User: What surface does this minibinder cover on its target, a pierisin-like domain-containing protein from Streptomyces?

Target sequence: MSPCRQAVAEDFGVARKAVIEPKVVYRGDTRPPELVFENGFSPKGTNEDIRKYSLYDTPSNWVGTSKSVSEAGNFPQSARGRGTWVYEIRGAGYGVDVNRSLGGAIRSWINGTGFPSEREVIFRSIDPSNIVRAEYWRYGRPTGEIIENPGYIE

Starting binder: KLTKKQQKKIYQEFLDSVDKREQEVFDKYEVTGDDDEYDEEYDELVETVKKELKELKKYLKENS

Modelled complex:
């Protein structure tokens, strides 16, 4: 049972307006589909400060995604040299829109420390059953190599 | 001609104006949950600020 909007807002300590229910989000990740389709995505750290995360990419107690497939395809940093898998995620429920949660995102971008165009949405975790497929990307472009997740549940 | 202190003040006032307009976008859609309309207005603000920033940097350079 997915938490309701208010429960997610209270969990992350953000205003209710920052909590959204996107139909689709994307995550670029170098971990291959055989691991990701089995395990989903879990947090890499314990940081709970969304502004610190937005500024410094601090390992945090959530999973970062983007509403923009092209932004996901240029992330993580290694994608420039070796490529990345881009995972399409549907039905993940409520997440936190980082731009709405922070305010001052445009000022941060002007000062060289923010990325409002990433359209980032964060979740506590992503269940493997919500991952639709993986597509391999290189140099910011899809390669057309697609692996469907047989565990996806619509 | 503008001093460095005056240039910093003009730039800071611009940033404060950007913050105010961003907050106005958030406040307008605070209770609606209409993410598509919010995203559209937010993107329009970002594009407007890009143009304003380019013009401001040109102005500050020409008057430094």
């Amino acid at each position: 049972m997915s938490p309701c909007r208010q429960a997610v807002a209270e969990d992350f300590g953000v205003a209710r307006k920052a909590v959204i229910e996107p139909k689709v989000v994307y995550r670029g990740d170098t971990r291959p589909p055989e691991l990701v389709f089995e395990n989903g995505f879990s947090p890499k750290g314990t940081n709970e400060d969304i502004r610190k995360y937005s500024l410094y990419d601090t390992p945090s107690n959530w999973v970062g995604t983007s509403k923009s497939v092209s932004e996901a395809g240029n992330f993580p940093q290694s994608a420039r040299g070796r490529g990345t898998w881009v995972y399409e995620i549907r039905g993940a429920g409520y997440g936190v829109d980082v731009n709405r949660s922070l305010g001052g995102a445009i000022r941060s971008w002007i000062n060289g420390t923010g990325f409002p165009s990433e359209r980032e949405v964060i979740f506590r975790s992503i269940d493997p059953s919500n991952i639709v497929r993986a597509e391999y990307w290189r140099y910011g472009r899809p390669t057309g190599e697609i692996i469907e997740n047989p565990g996806y549940i619509e | 001609k503008l001093t460095k202190k005056q240039q910093k003040k003009i730039y800071q006032e611009f940033l404060d104006s950007v913050d105010k307009r961003e907050q106005e976008v958030f406040d307008k859609y605070e209770v609606t949950g209409d993410d598509d309309e919010y995203d559209e207005e937010y993107d329009e603000l970002v594009e407007t600020v890009k143009k304003e920033l380019k013009e401001l940097k040109k102005y500050l350079k020409e008057n430094s």

Model: The binder's two helices cover a hydrophobic patch formed by the target's Ile106, Trp109 and Ile110. Around it lie the target's positively charged Lys17, Lys67, Arg100, Arg107 and Arg119. Every structure and binding effect described here is a computed prediction, not a measurement. Each step is compared with the parent sequence, meaning the best design so far.

User: What happens with Asp16Tyr + Tyr42Thr?

Model: The binder's Asp16 forms a salt bridge with the target's Arg107, and its Tyr42 rests against Asn99 and Ile106. Predicted affinity decreases sharply, and no reliable pose emerges. Losing either the charge pair or the large ring could be responsible.

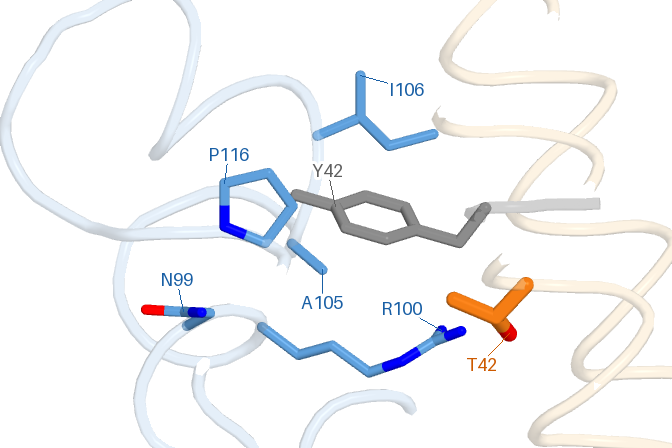
Tyr42Thr near the target's Asn99 and Ile106, with the old side chain gray, the new one orange and target residues blue. Here and below, any dashes link polar atoms that lie close in one sampled model; the discussion ignores those that don't recur across predictions.

User: And Tyr42Lys alone?

Model: This replaces the same ring on the target's Asn99 and Ile106, and it is predicted to be severely damaging. The binder has no dependable placement. Lysine probably covers Ile106 poorly, and it brings positive charge to an already basic surface.

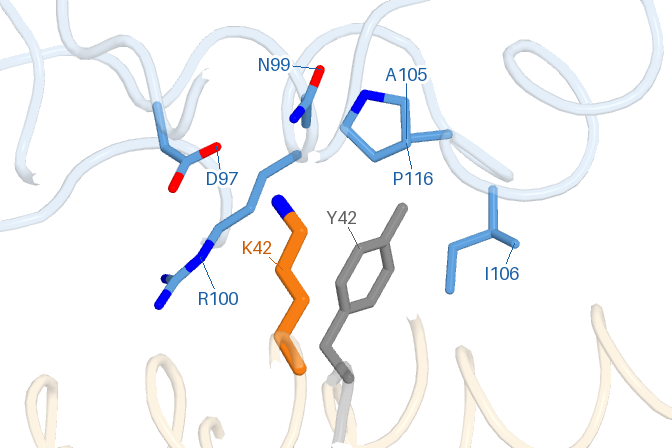
Tyr42Lys beside the target's Asn99, Arg100 and Ile106.

User: What about Phe14Tyr + Asp16Phe + Glu22Phe + Phe26Trp?

Model: In the binder's first helix, Phe14 grazes the target's Ile110, Asp16 pairs with Arg107, and Phe26 lies on Asn99 and Arg100. The binder's Glu22 hydrogen-bonds to the backbone of Gly104, Ala105 and Ile106. Predicted binding is greatly reduced, leaving the pose uncertain. Phenylalanine cannot replace either acid's polar contacts, though no single edit can be blamed.

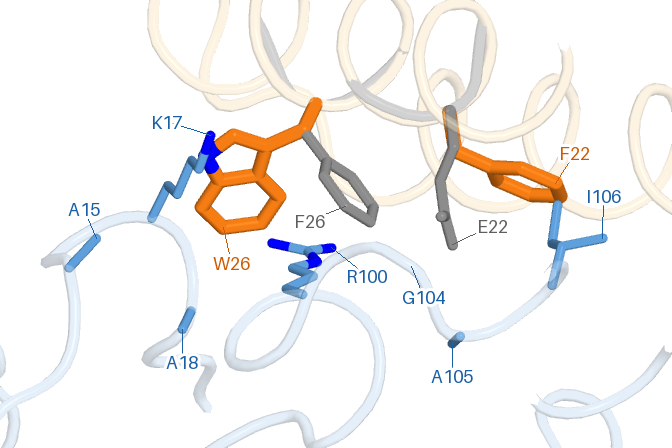
Glu22Phe + Phe26Trp overlaid on the parent's pose, near the target's Arg100, Gly104, Ala105 and Ile106.

User: How does Gln12Trp + Lys50Phe fare?

Model: The binder's Gln12 only brushes the target's Arg107, while its Lys50 lies against Trp109. The pair is inferior by the score. Phe50 reaches both Trp109 and Ile110, but Trp12 finds no lasting partner, and the binder's Asp19 stops packing against Arg107. The added hydrophobic contact apparently fails to offset the costs.

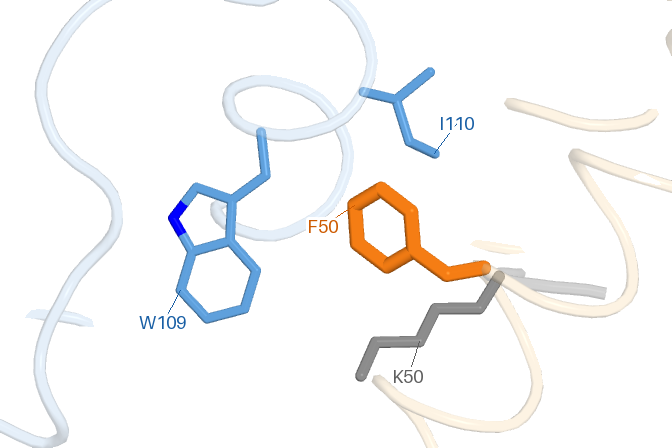
Lys50Phe with the target's Trp109 and Ile110.

User: What does Asp35Glu do?

Model: Asp35, in the binder's second helix, touches the target's Ile20 and forms a salt bridge with Arg100. The edit is predicted to boost binding and enters the parent sequence. Glu35 instead meets Pro22 and pairs with Lys67, while the binder's Glu30 gains a salt bridge to Arg5. The extra methylene probably lets the same charge reach a better-placed partner.

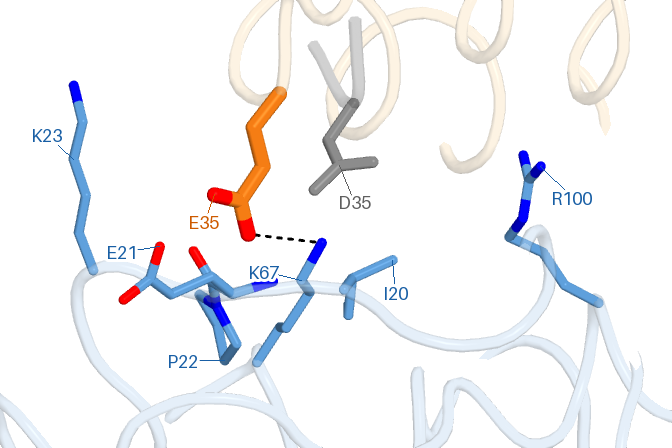
Asp35Glu among the target's Ile20, Pro22, Lys67 and Arg100.

User: Then Glu35Gln + Tyr42Gln?

Model: The binder's Glu35 holds those contacts with Pro22 and Lys67, and its Tyr42 now spans the target's Asn99, Ile106, Pro116 and Arg119. Predicted affinity decreases steeply, with no convincing pose. The glutamines remove a charge and a broad packing surface, and either loss may matter.

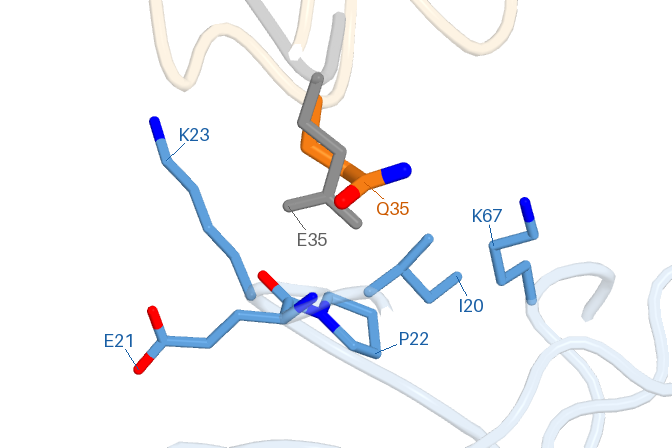
Glu35Gln near the target's Pro22 and Lys67.

User: What comes of Asp39Glu + Asp43Glu?

Model: The binder's Asp39 pairs with the target's Lys67 and Arg119, and its Asp43 both packs and pairs with Arg119. Lengthening them is predicted to diminish binding greatly. The salt bridges survive, but Glu39 sits near the target's negatively charged Asp97, a backbone hydrogen bond to Arg119 disappears, and Glu43 no longer packs on that arginine. This spot seems to need the right reach as well as the right charge.

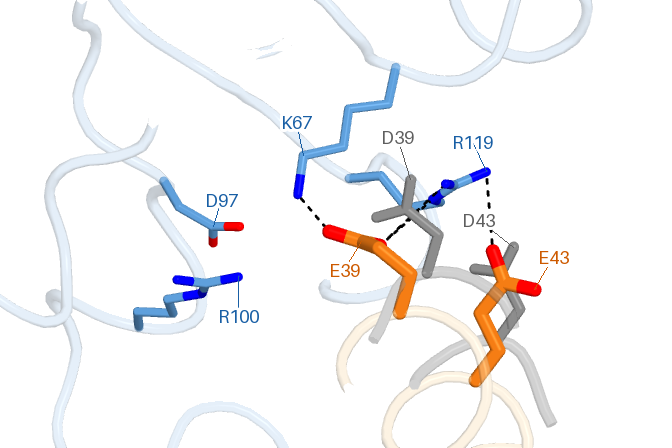
Asp39Glu + Asp43Glu around the target's Lys67, Asp97 and Arg119.

User: And Glu30Ala + Glu35Tyr?

Model: The binder's Glu30 bridges to the target's Arg5 and Arg100 and touches Lys17, while its Glu35 pairs with Lys67. Predicted binding is reduced. Ala30 keeps only the Lys17 contact, and Tyr35 hydrogen-bonds to Arg5 and leans on Ile20. These probably make up poorly for the lost charge pairs, even with a new one between the binder's Asp27 and Lys17.

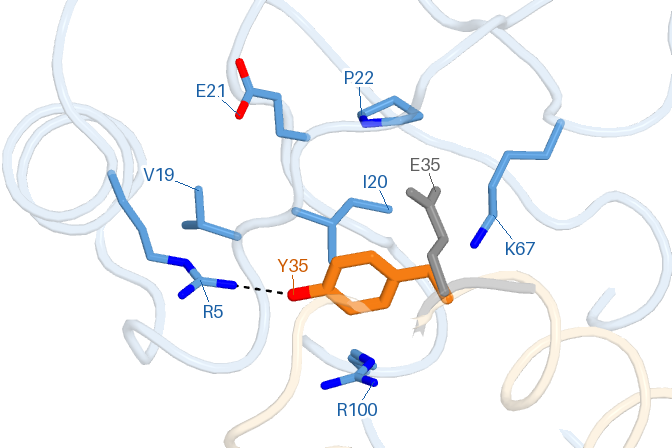
Glu35Tyr with the target's Arg5, Ile20, Pro22 and Lys67.

User: How about Tyr11Leu + Glu22Phe + Val46Ile + Leu53Met?

Model: The binder's Tyr11 skims the target's Ile110 and Asn111, Glu22 bonds to the backbone of Ala105 and Ile106, Val46 touches Ile106, and Leu53 touches Ile110. This set is far inferior by the score and yields no trustworthy pose. Losing Glu22's hydrogen bonds is a plausible cause, but the other edits may contribute.

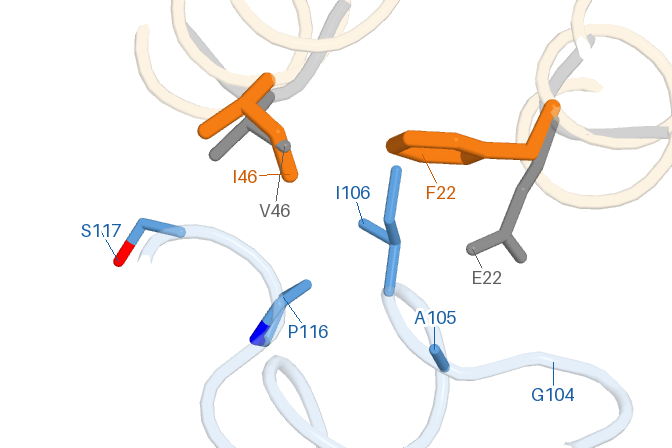
Glu22Phe + Val46Ile overlaid on the parent's pose, beside the target's Ala105, Ile106 and Pro116.

User: What follows from Gln6Glu + Lys9Glu + Glu30Asp + Leu53Tyr?

Model: The binder's Gln6 and Lys9 have no stable target contacts. Its Glu30 pairs with Arg5 and Arg100, and its Leu53 rests on Ile110. The combination is predicted to be advantageous and becomes the parent sequence. Tyr53 covers both Trp109 and Ile110, and the binder's Tyr11 and Phe14 settle against Ile110. Asp30 keeps Arg5 but loses Arg100, while Glu6 and Glu9 stay clear of the target. Broader hydrophobic coverage or a more negative binder could explain the gain.

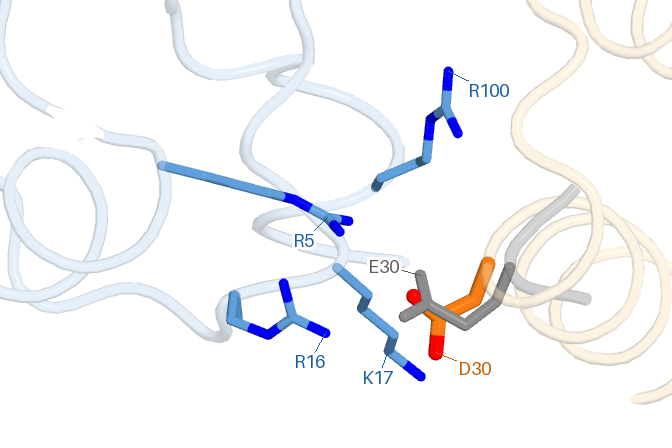
Glu30Asp among the target's Arg5, Lys17 and Arg100.

User: And Gln12Glu + Glu41Ser?

Model: The binder's Gln12 makes only glancing contact with the target's Arg107, and its Glu41 has no steady partner. Predicted affinity increases, so both edits are carried forward. Glu12 forms a salt bridge with Arg107, joining the binder's Asp16 and Asp19, while Ser41 stays off the interface. The new charge pair is the likelier cause, though the edits are not separated.

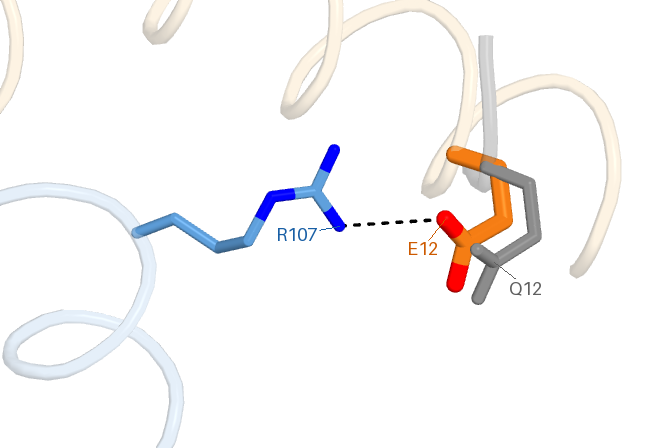
Gln12Glu beside the target's Arg107.

User: What does Tyr42Phe change?

Model: It removes the hydroxyl from the binder's ring on the target's Asn99, Ile106 and Pro116. This is predicted to diminish binding. Phe42 touches the same residues, so its contacts do not explain the drop. Elsewhere, the binder's Glu22 loses packing on Ile106 and its Val46 loses Trp109, which may reflect a small shift in seating.

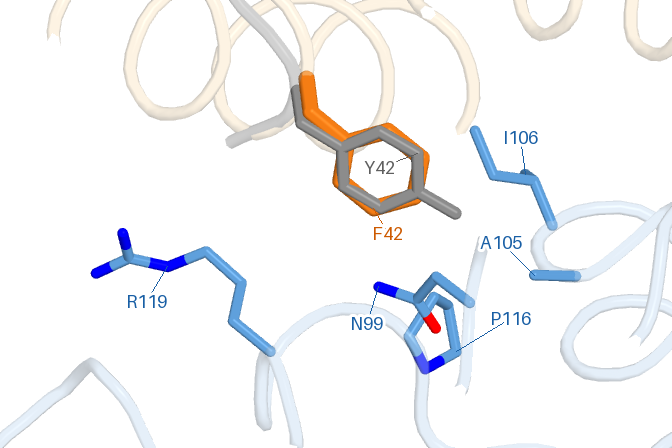
Tyr42Phe against the target's Asn99, Ile106 and Pro116.

User: What about Val46Arg?

Model: The binder's Val46 sits against the target's Ile106 and Trp109. With arginine there, predicted binding is sharply reduced. Arg46 keeps both contacts and adds a salt bridge to Glu118, but the binder's Tyr42 loses Pro116, Phe26 loses its backbone hydrogen bond to Arg100, and Asp30 loses a pairing with Lys17. A long, charged side chain probably fits this hydrophobic spot badly.

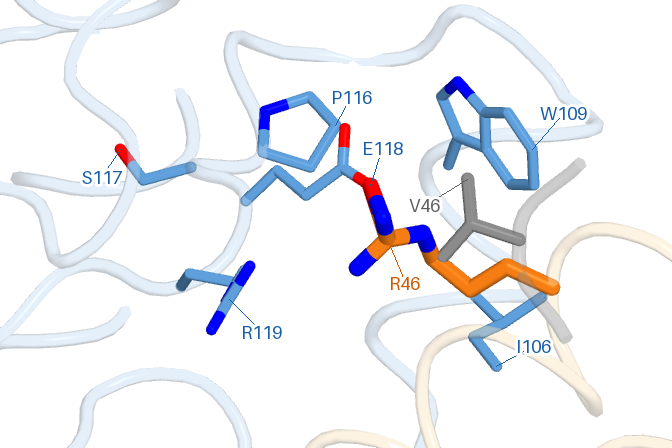
Val46Arg near the target's Ile106, Trp109 and Glu118.

User: And Asp43Glu + Val46Ala?

Model: The binder's Asp43 pairs with the target's Arg119, next to Val46 on Ile106 and Trp109. Together the edits are predicted to be highly damaging. Glu43 retains its Arg119 contacts, whereas Ala46 scarcely reaches either hydrophobic partner. An underfilled patch is a likely reason, but Asp43Glu also appears in an earlier large drop and may share the blame.

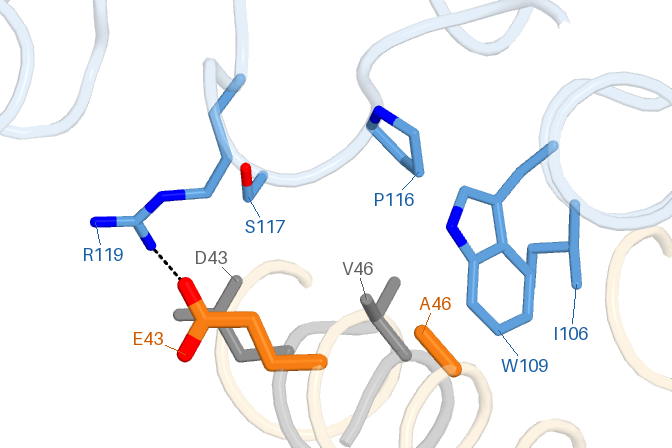
Asp43Glu + Val46Ala with the target's Ile106, Trp109 and Arg119.

User: How does Glu22Lys turn out?

Model: The binder's Glu22 touches the target's Ile106 and hydrogen-bonds to the backbone there and at Ala105. Predicted affinity decreases drastically, and the pose becomes unreliable. Those residues begin a helical stretch, where exposed backbone NH groups generally welcome a carboxylate. Lysine cannot accept such bonds, nor can phenylalanine, which may explain both results.

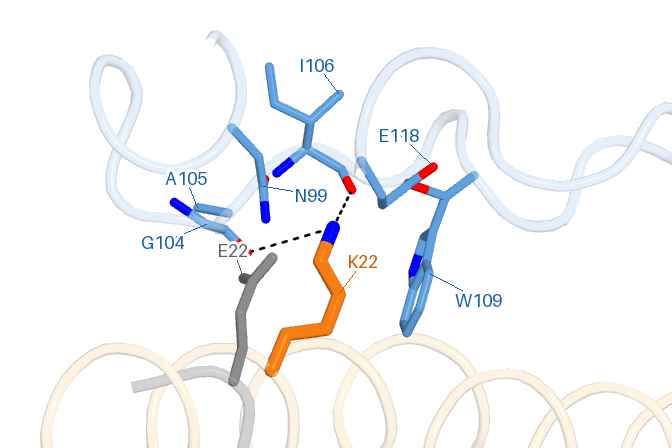
Glu22Lys near the target's Gly104, Ala105 and Ile106.

User: What about Tyr11Phe?

Model: The binder's Tyr11 now hydrogen-bonds to the target's Asn111. Predicted binding is essentially unchanged, and the parent sequence keeps tyrosine. Phe11 gives up that bond and packs against Ile110, apparently a roughly even exchange.

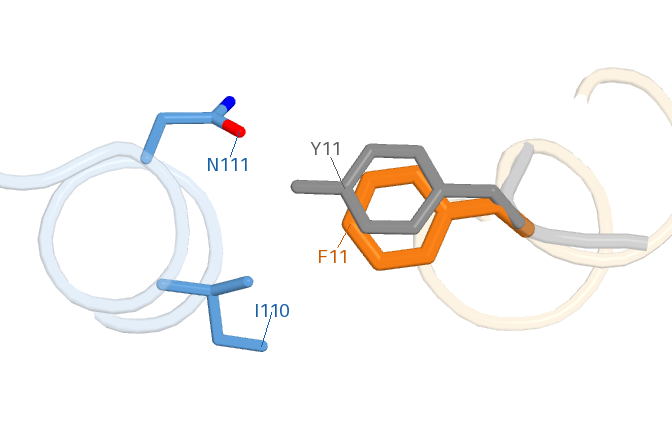
Tyr11Phe beside the target's Ile110 and Asn111.

User: And Glu22Ala + Phe26Trp + Asp39Tyr + Lys50Trp?

Model: The binder's Glu22 holds the target's backbone at Ala105 and Ile106, Phe26 lies on Arg100, Asp39 pairs with Lys67 and Arg119, and Lys50 rests on Trp109. The variant is far inferior by the score, with no well-defined pose. Removing both acids probably costs important anchors, though the bulky tryptophans could also interfere.

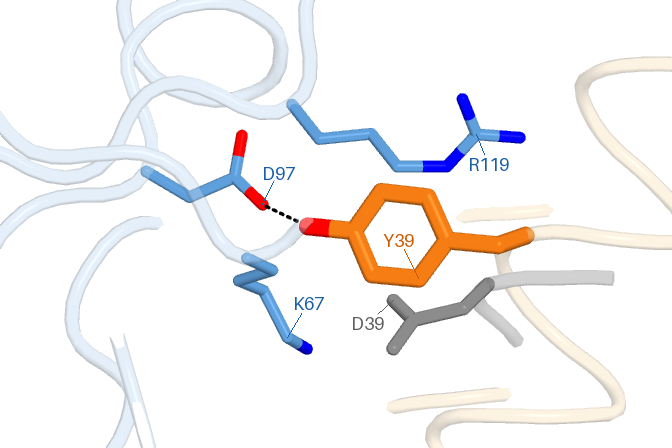
Asp39Tyr among the target's Lys67, Asp97 and Arg119.

User: Which design is best overall?

Model: It carries Gln6Glu + Lys9Glu + Gln12Glu + Glu30Asp + Asp35Glu + Glu41Ser + Leu53Tyr. Its predicted binding is greatly improved over the start, and its interface is modelled with confidence.

Final binder: KLTKKEQKEIYEEFLDSVDKREQEVFDKYDVTGDEDEYDESYDELVETVKKEYKELKKYLKENS

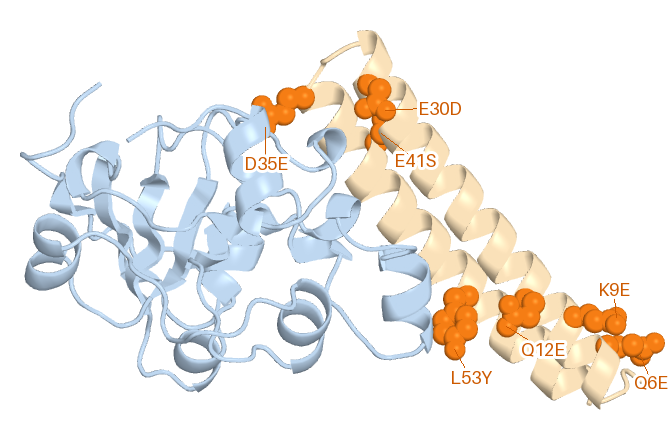
The whole final complex, with the target pale blue, the binder pale orange and side chains that differ from the start as orange spheres.

User: What does this target want from a binder?

Model: The predictions favor a close hydrophobic fit bordered by well-placed acids. The binder's Leu15, Val18, Leu45, Val46, Val49 and Tyr53 cover the target's Ile106, Trp109 and Ile110 patch. Single edits support compact valine over arginine at binder position 46, and tyrosine over phenylalanine or lysine at 42. Either tyrosine or phenylalanine serves at 11.

The binder's Glu22 appears to anchor the target's backbone at Ala105 and Ile106, since every variant lacking it loses a reliable pose. Its Glu12, Asp16 and Asp19 meet Arg107, Asp30 meets Lys17 and Arg100 in the final model, and Glu35, Asp39 and Asp43 serve Lys67 and Arg119. Length matters too: glutamate is favored at 35, while aspartates are favored at 39 and 43, judged together.

The predictions argue against positive charge at binder positions 22, 42 and 46, and against combinations that shrink Val46 or trade interface acids for aromatic rings.